# Reading a nanobody interface with a Thermus DNA-binding protein

The starting design is a nanobody that rests its framework and CDR2 loop against a mostly helical surface of the target, a DNA-binding protein from Thermus. The structures and binding effects described here are computational estimates that only experiments could confirm.

Target sequence: MVLRRNPNPPVQGWTPTEAEWRVYTLCDGRRTEEEVARESGLGEEAYLILARLLRQGLVQPVEGARELCERIVRLLEAHLGGRAKPFAERLRACDSRERLEEEALKVALKVKLTLDKKAGEALEKAIREIFR

Starting nanobody: QVQLQESGGGLVQPGGSLRLSCAASGFTFRNYYMSWVRQAPGEGREWVSSIGPSFLEMYYDDSVKGRFTIARDNVKNTLYLLMDSLKSDDTAVYYCTTADKSNYRSITPGVWGQGTQVTVSS

This is the structural model for those sequences.
Amino acid sequence: MVLRRNPNPPVQGWTPTEAEWRVYTLCDGRRTEEEVARESGLGEEAYLILARLLRQGLVQPVEGARELCERIVRLLEAHLGGRAKPFAERLRACDSRERLEEEALKVALKVKLTLDKKAGEALEKAIREIFR
Amino acid sequence: QVQLQESGGGLVQPGGSLRLSCAASGFTFRNYYMSWVRQAPGEGREWVSSIGPSFLEMYYDDSVKGRFTIARDNVKNTLYLLMDSLKSDDTAVYYCTTADKSNYRSITPGVWGQGTQVTVSS
């Protein structure tokens, strides 16, 4: 499981120990939990730290394209109702996170320009936060 | 053959901490839900905590939530339980066991370790 630091952690004010900081900074969206644990040099303690960071929302798994797509589709449905369907089909055709980000932002722009300016702006903001 | 071996128990004062380990062999550890179950003297078995094949699913009994941390190392095939803020009510033999996704709270183990004694006394 690939891990990254959560750009929008649900906690306010976190004072890590040196060990916690070391593990946290290794969670870069490219390393697995095993790689993080190994490179930290902390042995079994690294896995306990990872469990705490995940539980606190400070670290998160990197979502695959399919999981991200369904999260974005739920956002579209919340703003557009049944009008989200053609956009959802378009997004489900994406085979990578990078392609999905590109297409989702294009969809938000199209919504802003042709359907509902406020909904399009809200979608753009939410999509950028998902991919930050 | 399937084996589970718990370690790390001991005697501590209330408020103290212990780290339990469970070494697993003879099966594909990373594919299994794993649980900690405890049994106090003269009592029935009590489910404590479970973890899925990855850190995506970590579950705790309400009595230990916030105090205990479950973790696993799928390279070394080892299950961990960090126990903080220990109370006298936590005194028990702690066992690791395999579990399954649909019934991870089960106290009827398929494979059962020898257990490790945790004693919290003032």

Residues are numbered sequentially along each chain. In the binder's CDR2, Phe55 lies against target Tyr47, Ala51 and Leu54, Leu56 meets target Met1 and Pro61, and Met58 covers target Ala51. From the framework, Arg19 forms a salt bridge with target Glu44, Ala71 and Leu82 touch target Leu48, and Tyr60 leans on target Arg55. This design is the first incumbent, the running best on which each new design is built and against which it is judged.

## S54G, F55L, M58F

What happens when S54G, F55L and M58F move the aromatic ring along CDR2? The predicted effect is negative. Leucine offers target Tyr47 and Leu54 less surface than phenylalanine, and a ring at binder position 58 may crowd target Ala51. No reliable pose emerges to check either idea.

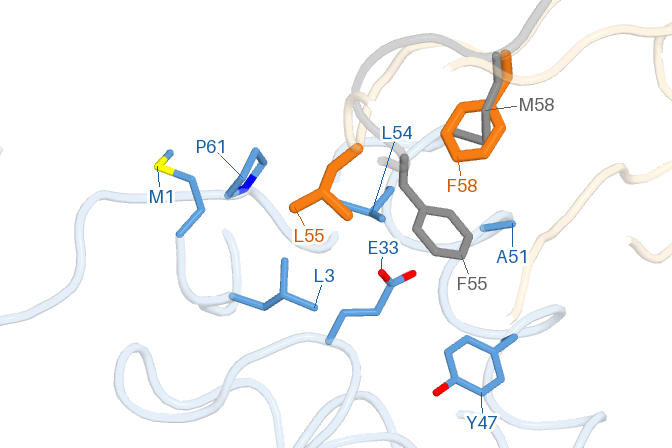
F55L and M58F near target Tyr47, Ala51 and Leu54, with old side chains gray, new ones orange and target residues blue. Only one of the repeated predictions is pictured each time, with dashes for its possible hydrogen bonds; some don't hold up in repeat predictions, and the text doesn't count them.

## F55W, L56K, M58A

How do F55W, L56K and M58A fare? This design is predicted to bind worse, and its placement is uncertain. Lysine brings a charge where binder Leu56 meets the nonpolar target Met1 and Pro61, while alanine may fall short of target Ala51.

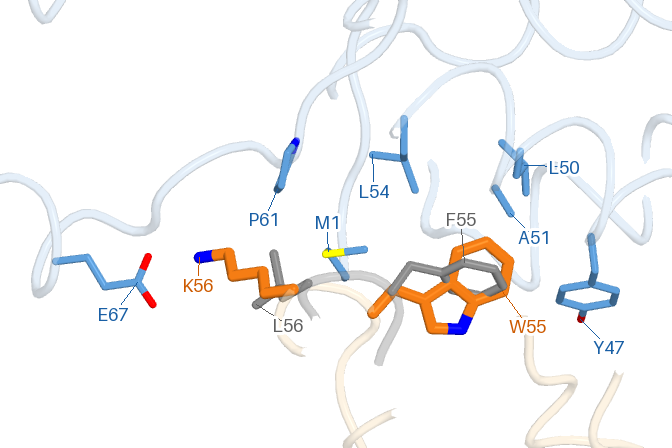
F55W and L56K beside target Met1, Tyr47, Leu54 and Pro61.

## S54M, F55L, L56K

And if L56K comes with S54M and F55L? Predicted binding is again weaker, with no dependable pose. Binder Ser54 only grazes target Met1, so methionine there may gain little to offset changing two hydrophobic contacts.

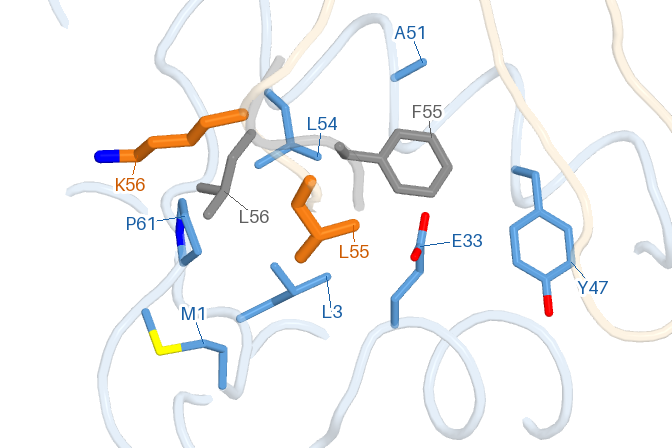
F55L and L56K with target Met1, Tyr47, Leu54 and Pro61.

## S54E, F55V, M58W

What should we expect from S54E, F55V and M58W? The design is inferior by the score. Its contacts are unresolved, but short, branched valine probably cannot span the stretch of target helix that binder Phe55 covers, and tryptophan may be too bulky beside target Ala51.

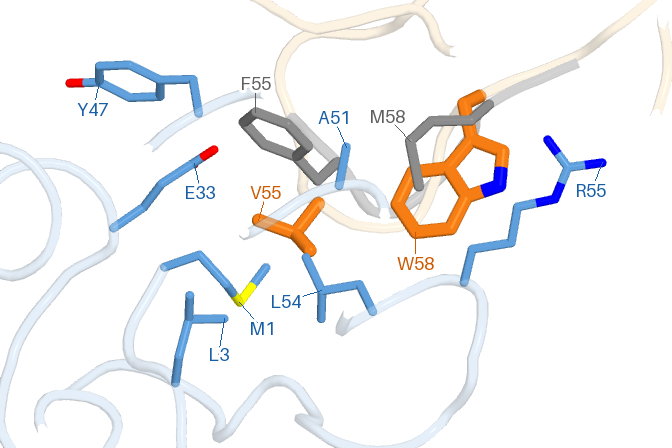
F55V and M58W near target Tyr47, Ala51, Leu54 and Arg55.

## S54Q, F55Y, L56I

Suppose each residue keeps its broad character, as with S54Q, F55Y and L56I? The predicted effect is negative, and the binder has no settled position. Tyrosine adds a hydroxyl near a largely nonpolar patch and isoleucine shifts a branch point, so either could disturb the fit.

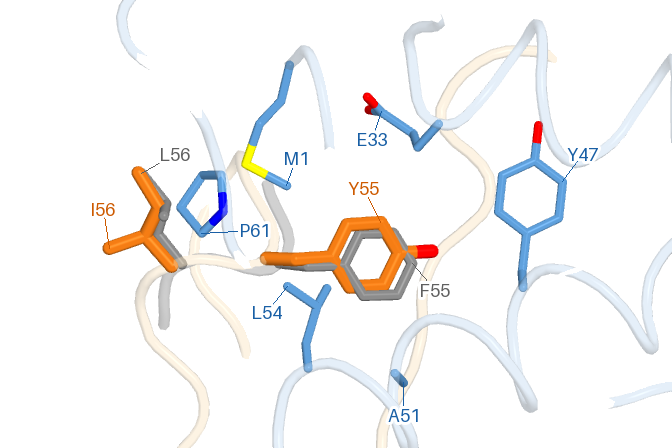
F55Y and L56I alongside target Met1, Tyr47, Leu54 and Pro61.

## F55L, M58I, S102D

Where do F55L, M58I and S102D leave us? With weaker predicted binding and no trustworthy pose. Binder Ser102, in CDR3, has no steady target contact to lose, so suspicion falls more naturally on the two reshaped side chains beside target Ala51.

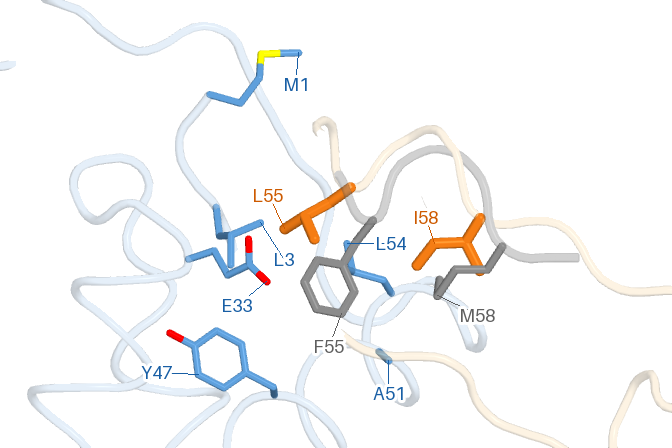
F55L and M58I near target Tyr47, Ala51 and Leu54.

## S54Q, F55Y, L56F

How does the target receive neighboring rings, from S54Q, F55Y and L56F? The design is predicted to bind worse. Phenylalanine may fit target Met1 and Pro61 less neatly than leucine, though the geometry is uncertain and the other two substitutions also appear in an earlier losing design.

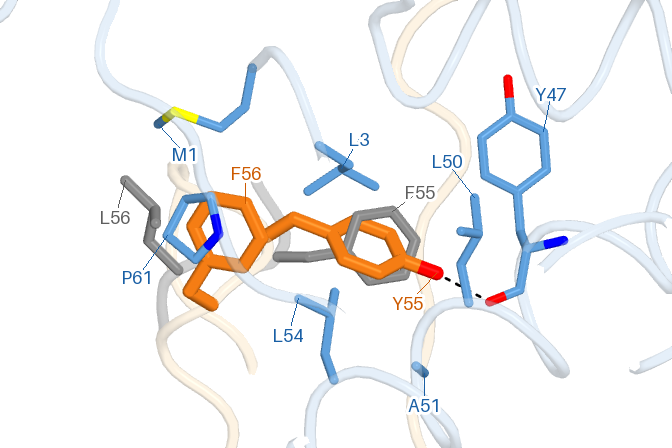
F55Y and L56F beside target Met1, Tyr47, Leu54 and Pro61.

## S54D, F55L

What about just S54D and F55L? This pair is inferior by the score, so the starting design remains the incumbent. Without a clear pose, we cannot separate the added negative charge from the loss of the ring against target Tyr47.

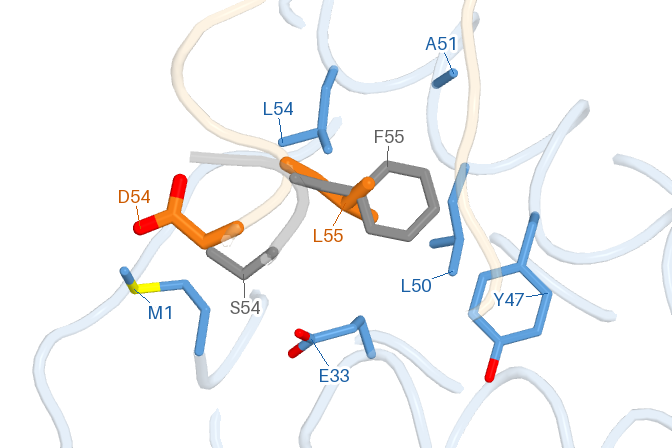
F55L and S54D with target Met1, Glu33, Tyr47 and Leu54.

## S54N, L56A, T108G

What follows from S54N, L56A and T108G? The predicted effect is positive, and all three pass into the new incumbent. Binder Ala56 keeps target Met1 and trades target Pro61 for Leu54, while binder Phe55 gains target Leu50. A smaller neighbor may let the ring settle further against the helix. Binder Asn54 still only brushes target Met1, and Gly108 has no steady contact, but credit cannot be divided among the three.

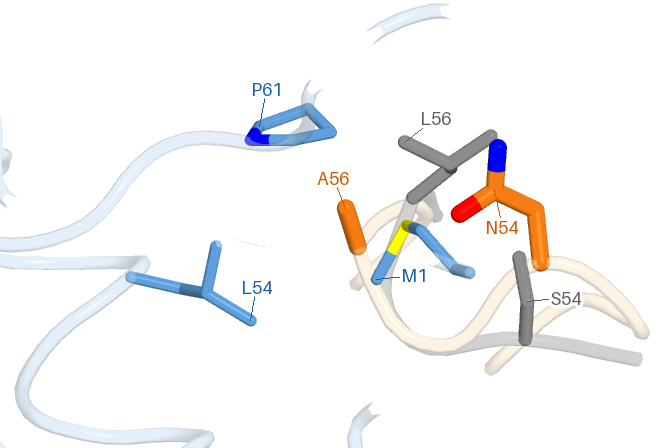
L56A and S54N near target Met1, Leu54 and Pro61.

## F55L, M58I, S106G

On this background, what do F55L, M58I and S106G do? Predicted binding is far weaker, and the binder cannot be placed reliably. The incumbent's Phe55 touches target Glu33, Tyr47, Leu50, Ala51 and Leu54, a spread that leucine probably cannot match. Binder Ser106 has no lasting contact to give up.

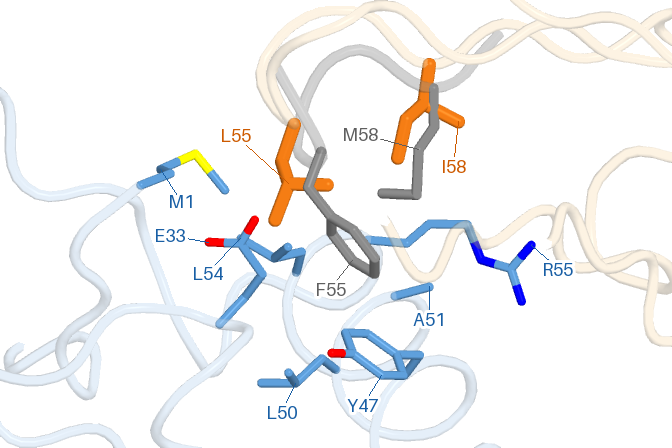
F55L and M58I laid onto the incumbent's pose, near target Tyr47, Leu50, Ala51 and Leu54.

## N31K, F55S, S102A

Which way do N31K, F55S and S102A move the design? It is predicted to bind worse. Binder Ser55 hydrogen-bonds to target Glu33, which apparently does not repay the lost hydrophobic packing. The incumbent's salt bridge from Arg30 to target Glu34 also goes, as does its Ala56 contact with target Leu54. Binder positions 31 and 102 make no steady contact before or after.

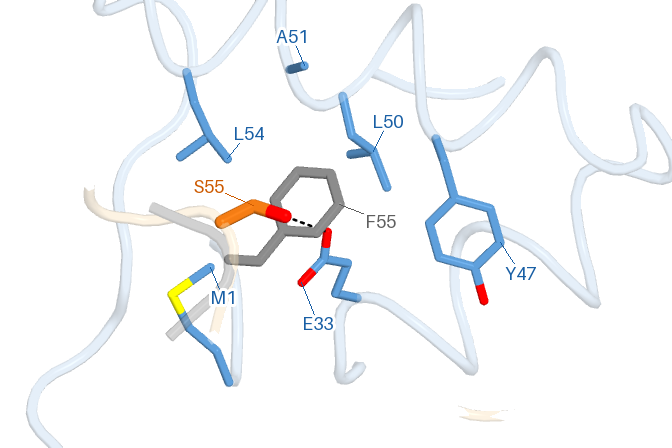
F55S beside target Glu33, Tyr47, Leu50 and Leu54.

## R30A, F55W, M58W

What if R30A accompanies two tryptophans, F55W and M58W? The predicted effect is strongly negative, with no credible pose. Alanine cannot form the salt bridge to target Glu34, and two large rings may overfill the space around target Ala51.

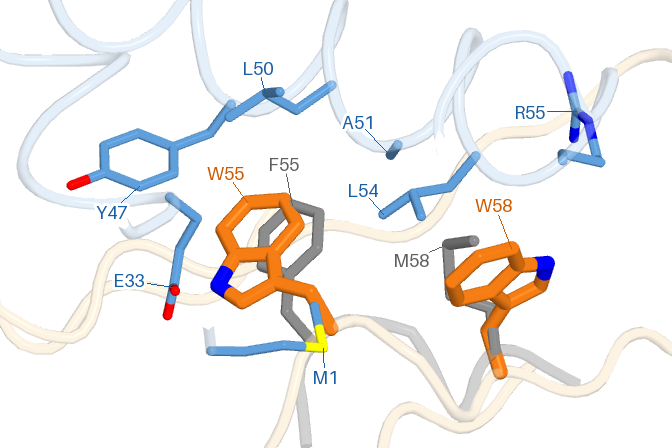
F55W and M58W laid onto the incumbent's pose, near target Tyr47, Ala51 and Arg55.

## F55M, A56L, M58Q

How do F55M, A56L and M58Q compare? The design is superior by the score and becomes the incumbent. Binder Met55 retains target Tyr47, Leu50, Ala51 and Leu54, plausibly because its flexible, nonpolar chain follows the helix surface. The restored Leu56 meets target Met1 and Pro61 again. Binder Gln58 still rests on target Ala51 and adds a hydrogen bond to its backbone, a role well suited to an amide.

The combination wins despite losing the binder's Arg30 salt bridge and the hydrogen bond from its Phe68 backbone to target Arg55.

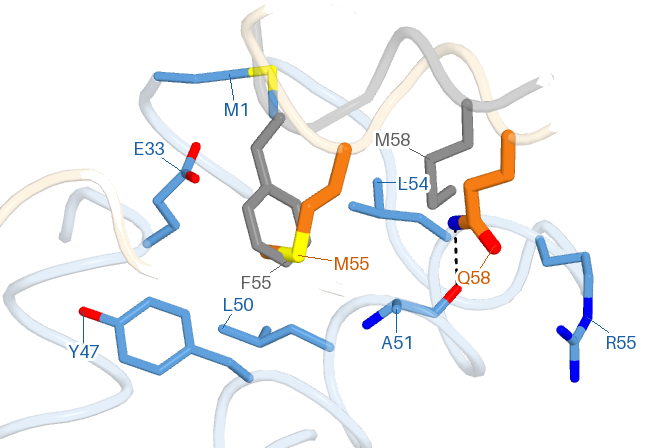
F55M and M58Q with target Tyr47, Leu50, Ala51 and Leu54.

## N54F, M55Q, Q58L

What if N54F, M55Q and Q58L invert the loop's polar and nonpolar pattern? The design is predicted to bind far worse, and its pose is unresolved. Leucine's side chain cannot hydrogen-bond to target Ala51, and glutamine is probably costly to bury against target Leu50 and Leu54.

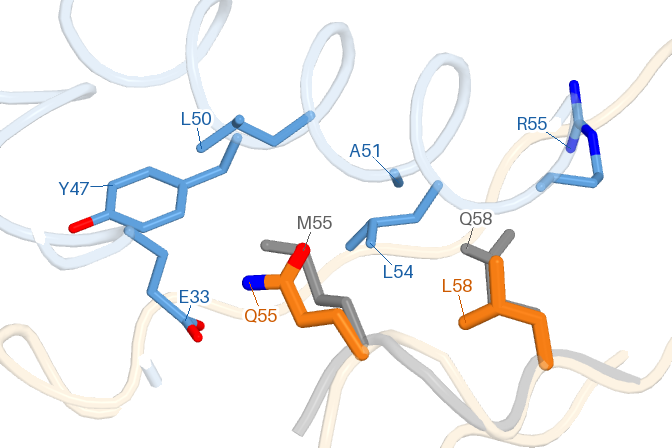
M55Q and Q58L laid onto the incumbent's pose, near target Leu50, Ala51 and Leu54.

## N54D, L56Y

What comes of N54D and L56Y? Predicted binding weakens. Both new residues still touch target Met1, and binder Tyr56 keeps target Pro61. Binder Met55 even gains target Glu33, and the binder's Phe68 backbone bond returns. The contacts do not explain this result.

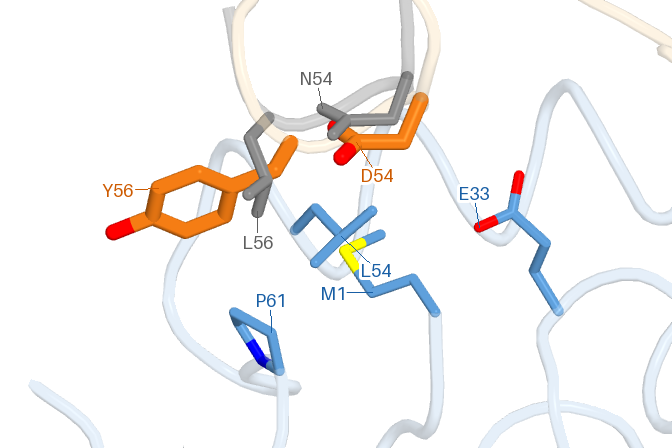
L56Y and N54D beside target Met1, Glu33 and Pro61.

## P53L, M55L, Q58I

How does the loop respond to P53L, M55L and Q58I? The design is far inferior by the score and lacks a reliable pose. Isoleucine removes the amide that bonds to target Ala51, and leucine may follow the helix less well than methionine. Binder Pro53 has no steady target contact but could be shaping the loop.

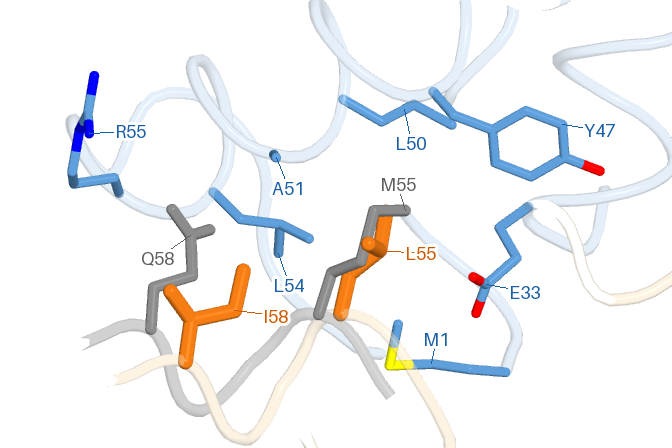
M55L and Q58I laid onto the incumbent's pose, near target Leu50, Ala51 and Leu54.

## G108T, P109G

What do G108T and P109G do from within CDR3? Predicted binding is far stronger, and both are kept. Neither position steadily touches the target before or after, and binder Met55 loses target Tyr47, so direct contacts do not account for the gain. Replacing rigid proline with flexible glycine might alter the loop's shape, but its effect is not separated from the return of threonine.

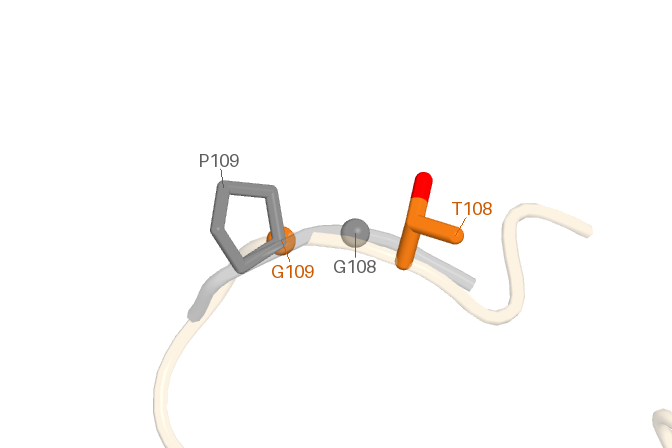
G108T and P109G, with no target residue close enough to be drawn.

## What this target wants from a binder

That last design is the best overall and is predicted to bind far better than the start, with a confidently modelled interface. Its net substitutions are S54N, F55M, M58Q and P109G.

Final nanobody: QVQLQESGGGLVQPGGSLRLSCAASGFTFRNYYMSWVRQAPGEGREWVSSIGPNMLEQYYDDSVKGRFTIARDNVKNTLYLLMDSLKSDDTAVYYCTTADKSNYRSITGGVWGQGTQVTVSS

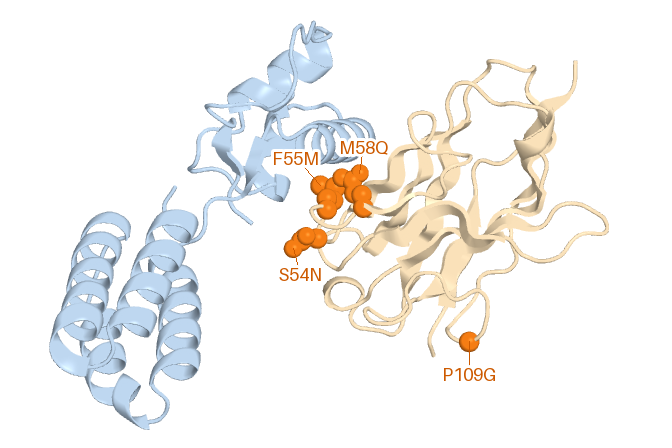
The whole final complex, with the target pale blue, the binder pale orange and side chains that differ from the start as orange spheres.

The predictions favor a hydrophobic side chain at binder position 55 that can reach target Leu50, Ala51 and Leu54: methionine in the best design, phenylalanine earlier. Around it they favor asparagine at 54 and leucine or alanine at 56, beside target Met1, and glutamine at 58 to bond with the target's Ala51 backbone. In CDR3, they favor Thr108 paired with Gly109.

The binder's framework, never varied here, carries the rest of the modelled interface. Its Arg19 pairs with target Glu44, its Tyr60 and Thr69 hydrogen-bond to target Arg55, and its Asp73 bonds to target Tyr47. Its nonpolar Ala71 and Leu82 cover target Leu48.

The predictions disfavor designs with leucine, valine, tyrosine, tryptophan, serine or glutamine at binder position 55, lysine or a ring at 56, and aromatic or branched side chains at 58. Every substitution here arrives with others, so these preferences describe combinations more securely than single residues.